# A nanobody against an HI0074 family substrate-binding subunit

The target is the substrate-binding subunit of a bacterial nucleotidyltransferase, from the HI0074 family.

Target sequence: MDKIEVRWVQRFSNFEKAYLRFKESLDHPHPNELERNGIVQRFEFTLETGWKTLKDYLQAEGFEFPLTPKGTLRQAQQAGLITSAQQLIDALEVRNELAHDYDGEKFEKDEVIIRNEIYPALTDLYNFFVNRLLKRTTQIS

The site is mostly helical. One stretch supplies V9, F12, S13, E16, K17 and L20, and another supplies Y126, V130, N131, L133, L134, T137 and T138. Loop residues K3, E5, I140 and S141 complete it.

Starting nanobody (VHH): DVQLVESGGGLVQPGGSLRLSCAASESLSDYVVEAWYRQGPGEQRELVAVILGMVSAYYADSVKGRFTISRDNAKNMVYLLMSNLRPEDTAVYYCNRGINGPWGQGTQVTVSS

Predicted starting complex, target first:
Amino acid sequence: MDKIEVRWVQRFSNFEKAYLRFKESLDHPHPNELERNGIVQRFEFTLETGWKTLKDYLQAEGFEFPLTPKGTLRQAQQAGLITSAQQLIDALEVRNELAHDYDGEKFEKDEVIIRNEIYPALTDLYNFFVNRLLKRTTQIS
Amino acid sequence: DVQLVESGGGLVQPGGSLRLSCAASESLSDYVVEAWYRQGPGEQRELVAVILGMVSAYYADSVKGRFTISRDNAKNMVYLLMSNLRPEDTAVYYCNRGINGPWGQGTQVTVSS
């Protein structure tokens, strides 16, 4: 069994755990400081595991592309696999902003983007992987 | 080495119920996909039900609403609850885990009046 073919499925498990915890963290419509830190941390983990899972998926499918977050997202959209590459690329910029947000000033603006644009894009990515798992199981003979 | 043992099959009348069990020698929590397949006489093996990751499940149209797949990680078990059974459900049922995971030996389900 080629580890590259199985690798994205193993990484998907980590992405799923991060995604579900991130989704749960958004059940706080008016988060306090600890809840905000949790949202930021879980967003970062979900984004990181999501694009790495997508990278492994594209490699297993035989694509050749720049092995960077943006290269991965652009390749997946060019191949017609996802439609939310720009929202996920924007998510990389939000992650960079929040990593240097020492006084929390940027969080209020970025929370709106996280809830209304990034979370739906990460949800679409999650659903893409679930759909691909299903296709592989229906083709096992 | 993961070993899978199916059980719970048997002869049942139409409209009846059975619960199939799949015991695995290793923890199921490490696997993303847990599935049941079936193969009728002279037919190819077909997917019946699958758990995809932690929260998603899929059912073949022919069994949707009648069959339920579930997982018990504490007992290292996967189940297929079959209700309102029909003669066309007669098959050998196999559990499988992972995309390239091993097959068990299967358990015969026969639905006959």

Numbering runs sequentially along each chain, with no antibody scheme. All structures and shifts in binding here come from computation, not experiment. Each variant is built on the working design, the best so far, and compared with it.

## The CDR loops against the helices

With M54Y+N100Y, predicted affinity falls sharply. In the starting nanobody, M54 of CDR2 lies against target E16 and L20 and hydrogen-bonds to E16 through its backbone, while N100 of CDR3 grazes target V6 and R136. The variant cannot be placed reliably on the target. A rigid ring may fit poorly where flexible methionine sits, but either replacement could be responsible.

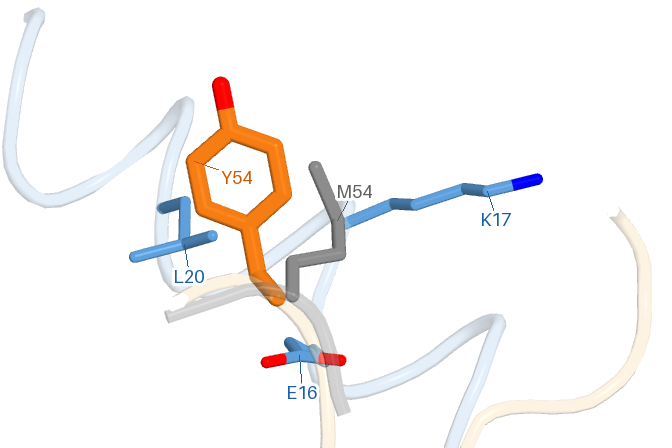
M54Y overlaid on the earlier pose, with the old side chain gray, the new one orange and target E16, K17 and L20 blue. Here and below, any dashes link polar atoms that lie close in one sampled model; only those that persist from model to model count as bonds in the text.

V55I+Y58M, both in CDR2, underperforms by a wide margin in silico. V55 originally meets target L20, and Y58 rests on target L134. No dependable binding mode remains, so it is unclear whether the added methyl group or the lost ring matters more.

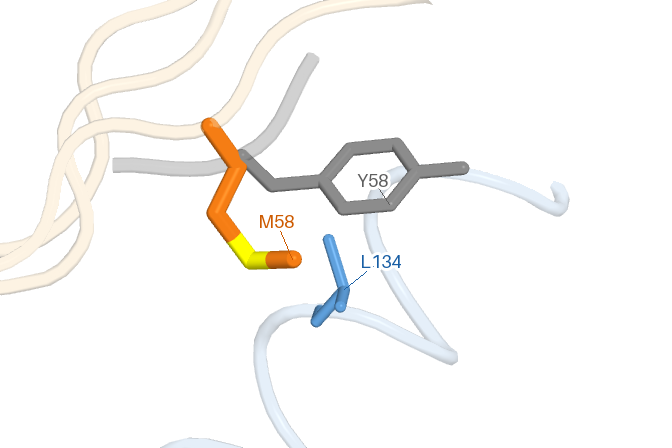
Y58M beside target L134.

V33F+L52W brings a large drop in predicted affinity. V33 of CDR1 contacts target T137, and L52 of CDR2 sits on a hydrophobic patch formed by target V130, L133 and L134. The variant's placement is uncertain, plausibly because the aromatic rings need more room than this helix face offers.

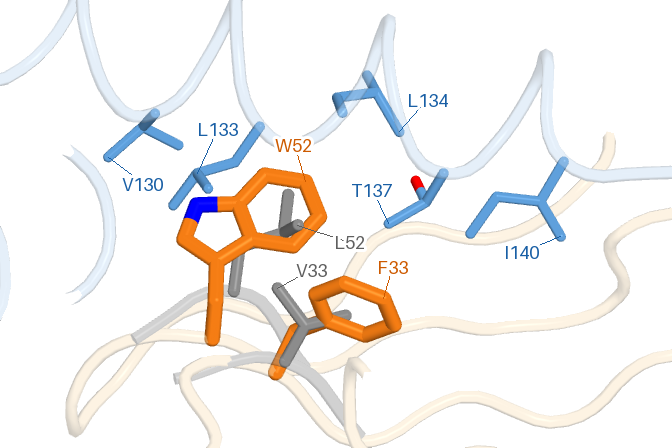
V33F+L52W superimposed on the earlier pose, near target V130, L133, L134 and T137.

For M54V+I99V, predicted affinity falls steeply. Both replacements shorten side chains that reach the target: M54 to E16 and L20, and CDR3's I99 to R136. Valine may be too short at one or both positions, though there is no trustworthy complex to confirm this.

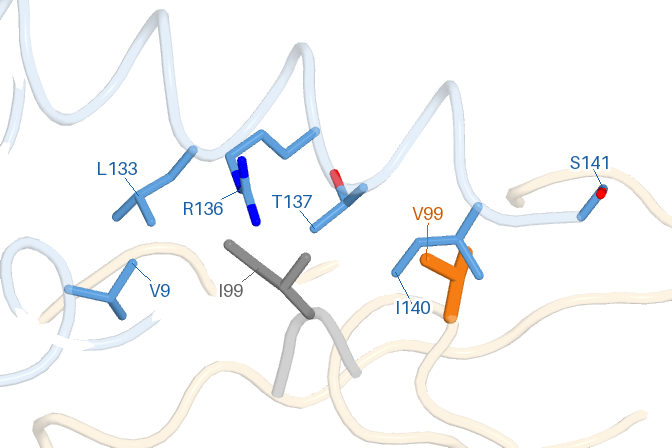
I99V overlaid on the earlier pose, with target L133, R136, T137 and I140.

V33H+I99W does far worse than the working design in silico. It puts a polar ring where valine meets target T137 and a bulky indole where isoleucine meets target R136. Tryptophan can stack against arginine, but here no convincing arrangement of the two proteins emerges.

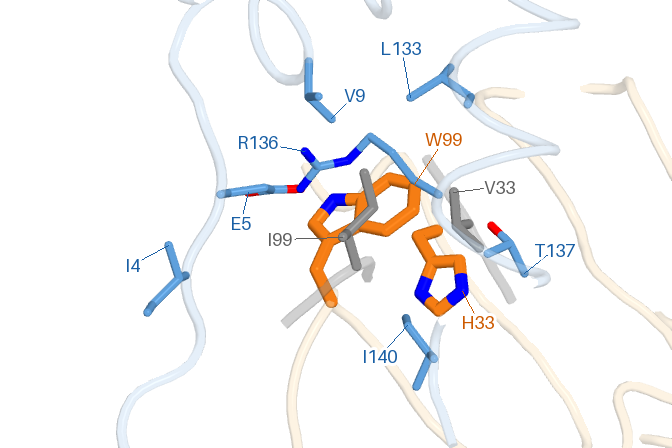
V33H+I99W among target E5, V9, R136 and T137.

L52Y+Y58H lowers predicted affinity greatly. Both original side chains touch target L134, and L52 also reaches V130 and L133. The variant has no well-defined position, perhaps because a hydroxyl and an imidazole are costly to bury against this nonpolar patch.

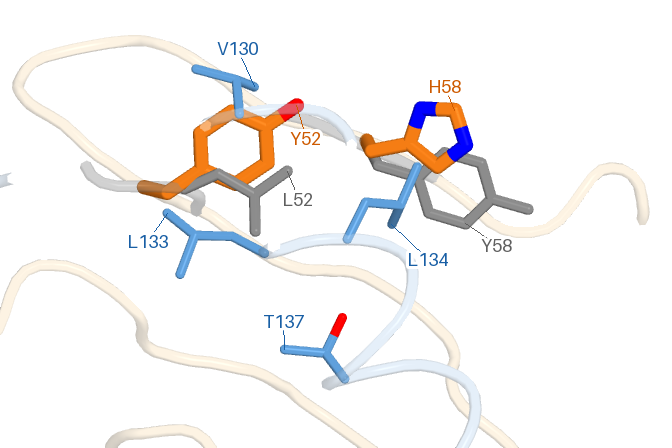
L52Y+Y58H set onto the earlier pose, beside target V130, L133, L134 and T137.

In CDR1, V32W+V33L underperforms heavily in silico. V32 normally fits against target V9 and F12, with V33 against T137. Both side chains grow and the modelled docking becomes unreliable, which suggests limited space under this loop.

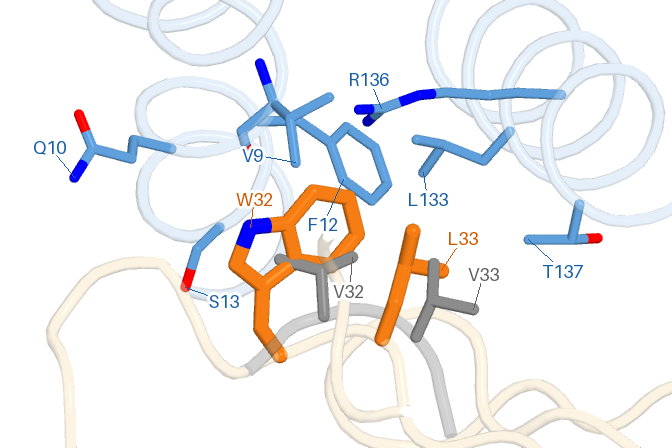
V32W+V33L with target V9, F12, S13 and T137.

With M54L+S56N in CDR2, predicted affinity rises. L54 keeps the backbone hydrogen bond to target E16 and the contacts with E16 and L20. S56 only brushes target Y126 and V130, whereas N56 hydrogen-bonds to Y126 and lies against V130. The longer reach of the asparagine amide is a likely explanation, although leucine may also help by covering the same surface with less flexibility. Both replacements enter the working design.

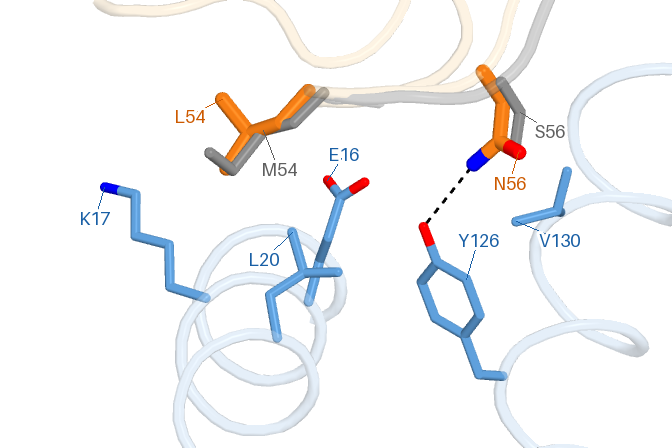
M54L+S56N facing target E16, L20, Y126 and V130.

## The rim of the interface

Y31L+V50Y sends predicted affinity far down. Y31 of CDR1 leans on target E5, and V50 of CDR2 has only marginal contact with target L134 and T137. No credible complex results. Light contact need not mean there is room for a tyrosine, though losing the ring at position 31 could also contribute.

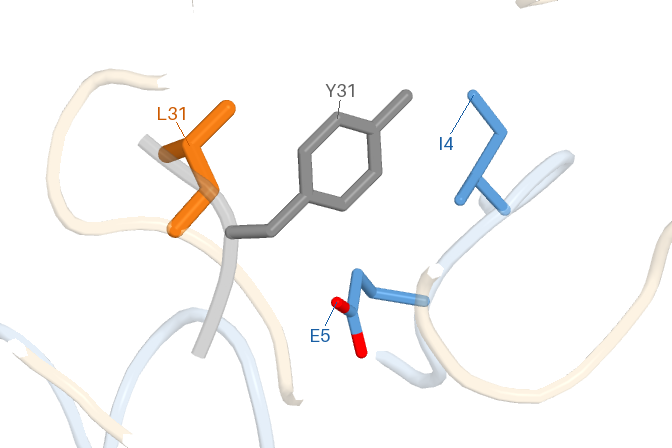
Y31L overlaid on the earlier pose, next to target I4 and E5.

Y31H+R97Q leaves predicted affinity essentially unchanged. H31 gives up the contact with target E5, and CDR3 position 97 has no lasting contact as either arginine or glutamine. Elsewhere, binder N100 and W103 pick up target I140 and S141 respectively, while binder V33 loses T137. The contact with E5 appears dispensable, or is offset by these shifts. Neither replacement is kept.

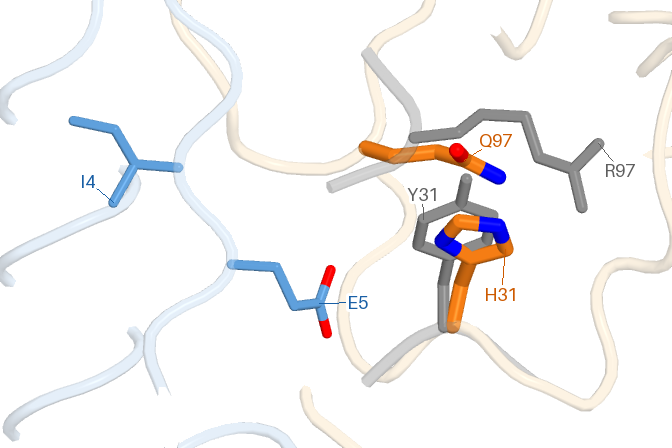
Y31H+R97Q shown with target I4 and E5.

## The CDR2 face and the CDR3 edge

V55I+Y58L falls far short of the working design in silico. I55 still meets target L20 and L58 still meets target L134, so the contacts do not explain the loss. One possibility is that tyrosine's broad ring covers the helix in a way that neither leucine nor the earlier methionine can.

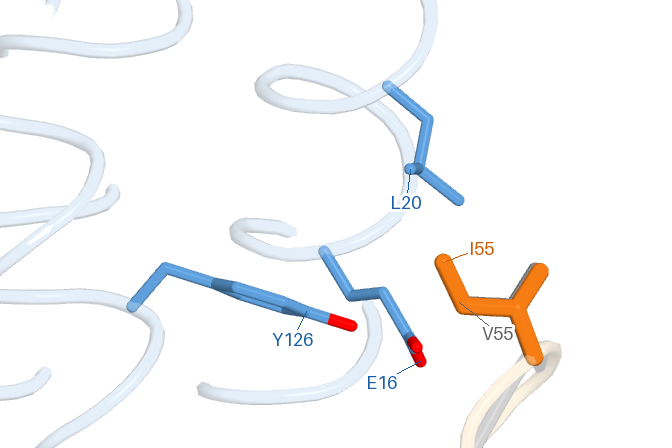
V55I near target E16, L20 and Y126.

Predicted affinity drops steeply with L52W+Y58F. The original pair covers target V130, L133 and L134, while the variant finds no reliable seat. Phenylalanine removes only a hydroxyl, and every variant with an aromatic residue at 52 has fared similarly, so tryptophan's bulk is the likelier cause, though it is not tested alone.

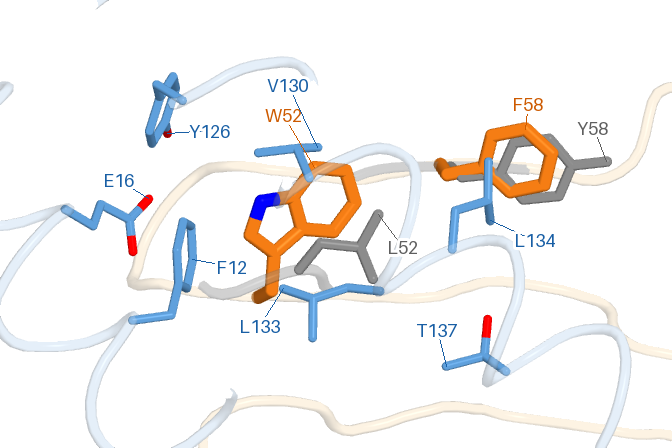
L52W+Y58F superimposed on the earlier pose, with target F12, Y126, V130, L133 and L134.

L54F+G98A underperforms in silico. F54 retains the backbone hydrogen bond and contact with target E16, but trades L20 for K17. In CDR3, a glancing contact between position 98 and target E5 becomes an equally faint one with I140. Losing the hydrophobic partner L20 may account for the decline.

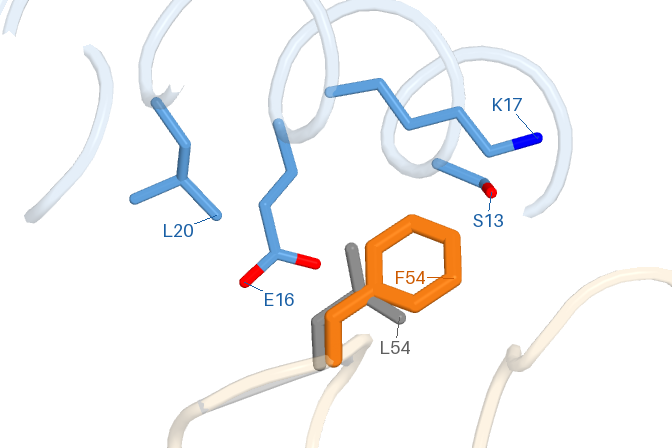
L54F beside target S13, E16, K17 and L20.

G53H+G98L causes a large fall in predicted affinity. G53 of CDR2 skims target F12 and E16, and G98 skims E5. With both replaced, the binding geometry is unresolved. Glycine permits tight turns and close approaches, and one or both loops may depend on that.

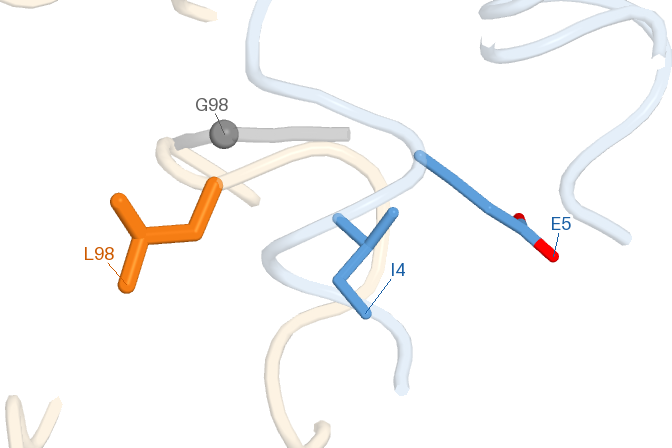
G98L near target I4 and E5.

L52I+V55I outperforms the working design in silico. I52 keeps target V130, L133 and L134, I55 keeps L20, and the unchanged binder Y58 now also reaches V130. Since the replaced residues have the same partners, the gain may come from a subtly closer fit of CDR2. Both are carried forward. V55I also appears in two earlier variants with large losses, so its presence here points to the removal of Y58 as their more probable cause.

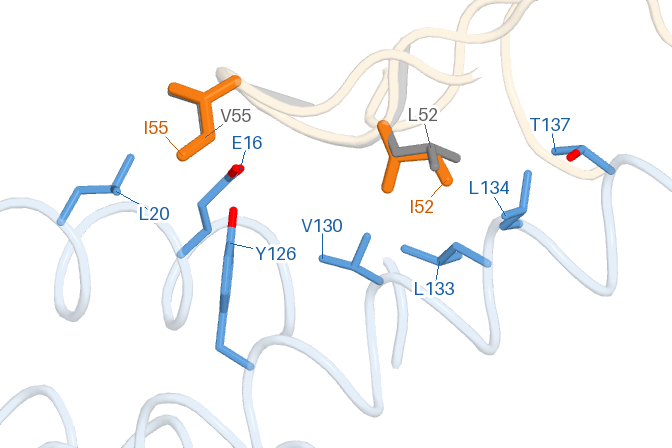
L52I+V55I against target L20, V130, L133 and L134.

With I52V+L54I, predicted affinity falls. V52 still touches target V130, L133 and L134, and I54 preserves the contacts with E16 and L20 along with the backbone hydrogen bond, so the contacts offer no explanation. Valine may fill the patch less completely, or branching next to the backbone may suit position 54 poorly, in line with the earlier M54V variant. The working design stays as it is.

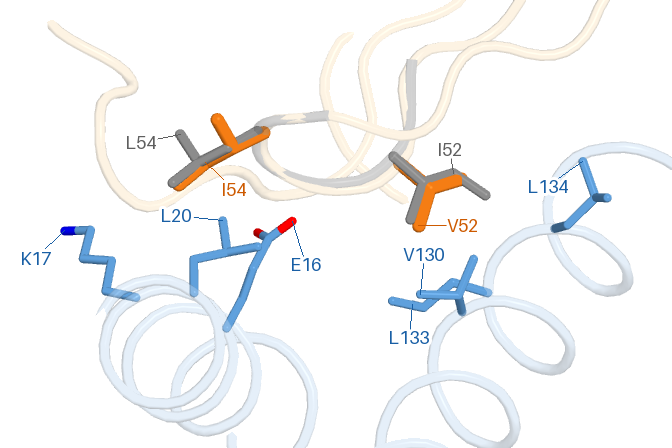
I52V+L54I with target E16, L20, V130, L133 and L134.

## The whole interface

The best design overall carries L52I+M54L+V55I+S56N, all in CDR2. It far outperforms the starting nanobody in silico, and its interface is modelled with confidence.

Final sequence: DVQLVESGGGLVQPGGSLRLSCAASESLSDYVVEAWYRQGPGEQRELVAVIIGLINAYYADSVKGRFTISRDNAKNMVYLLMSNLRPEDTAVYYCNRGINGPWGQGTQVTVSS

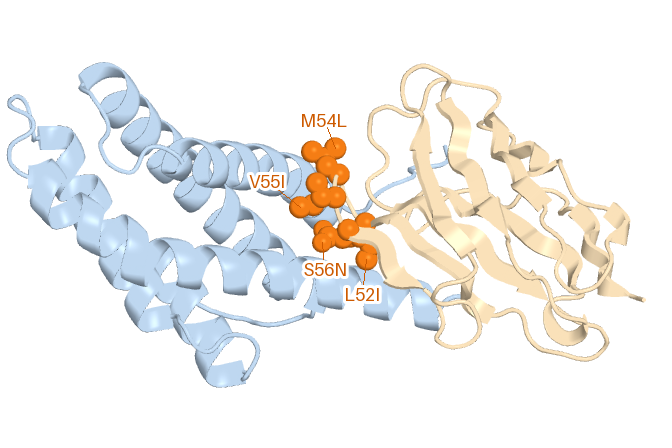
The final complex, with the target pale blue, the nanobody pale orange and the side chains that differ from the start as orange spheres.

The predictions favor a CDR2 that meets the target's helices with medium-sized aliphatic side chains. That means isoleucine at 52 on target V130, L133 and L134, leucine at 54 on E16 and L20 with its backbone hydrogen bond to E16, and isoleucine at 55 on L20. Alongside these, they favor asparagine at 56 to hydrogen-bond with target Y126, and tyrosine at 58 over V130 and L134. Because replacements come in pairs, each individual preference is an inference.

Unchanged residues support this core. Binder V32 meets target V9 and F12, and binder I99 now lies against L133. In the framework, which is never varied, Y37 hydrogen-bonds to the backbone of target T137 and joins R45, L47 and W103 in covering target T137, T138, I140 and S141.

The predictions disfavor aromatic rings at binder positions 52 and 54, shortening either to valine, and giving up Y58. Variants that enlarge V32, V33, V50, G53 or G98, or replace I99, also lose predicted affinity. What they favor on this helical surface is modest reshaping of existing hydrophobic contacts, together with a polar side chain long enough to reach target Y126.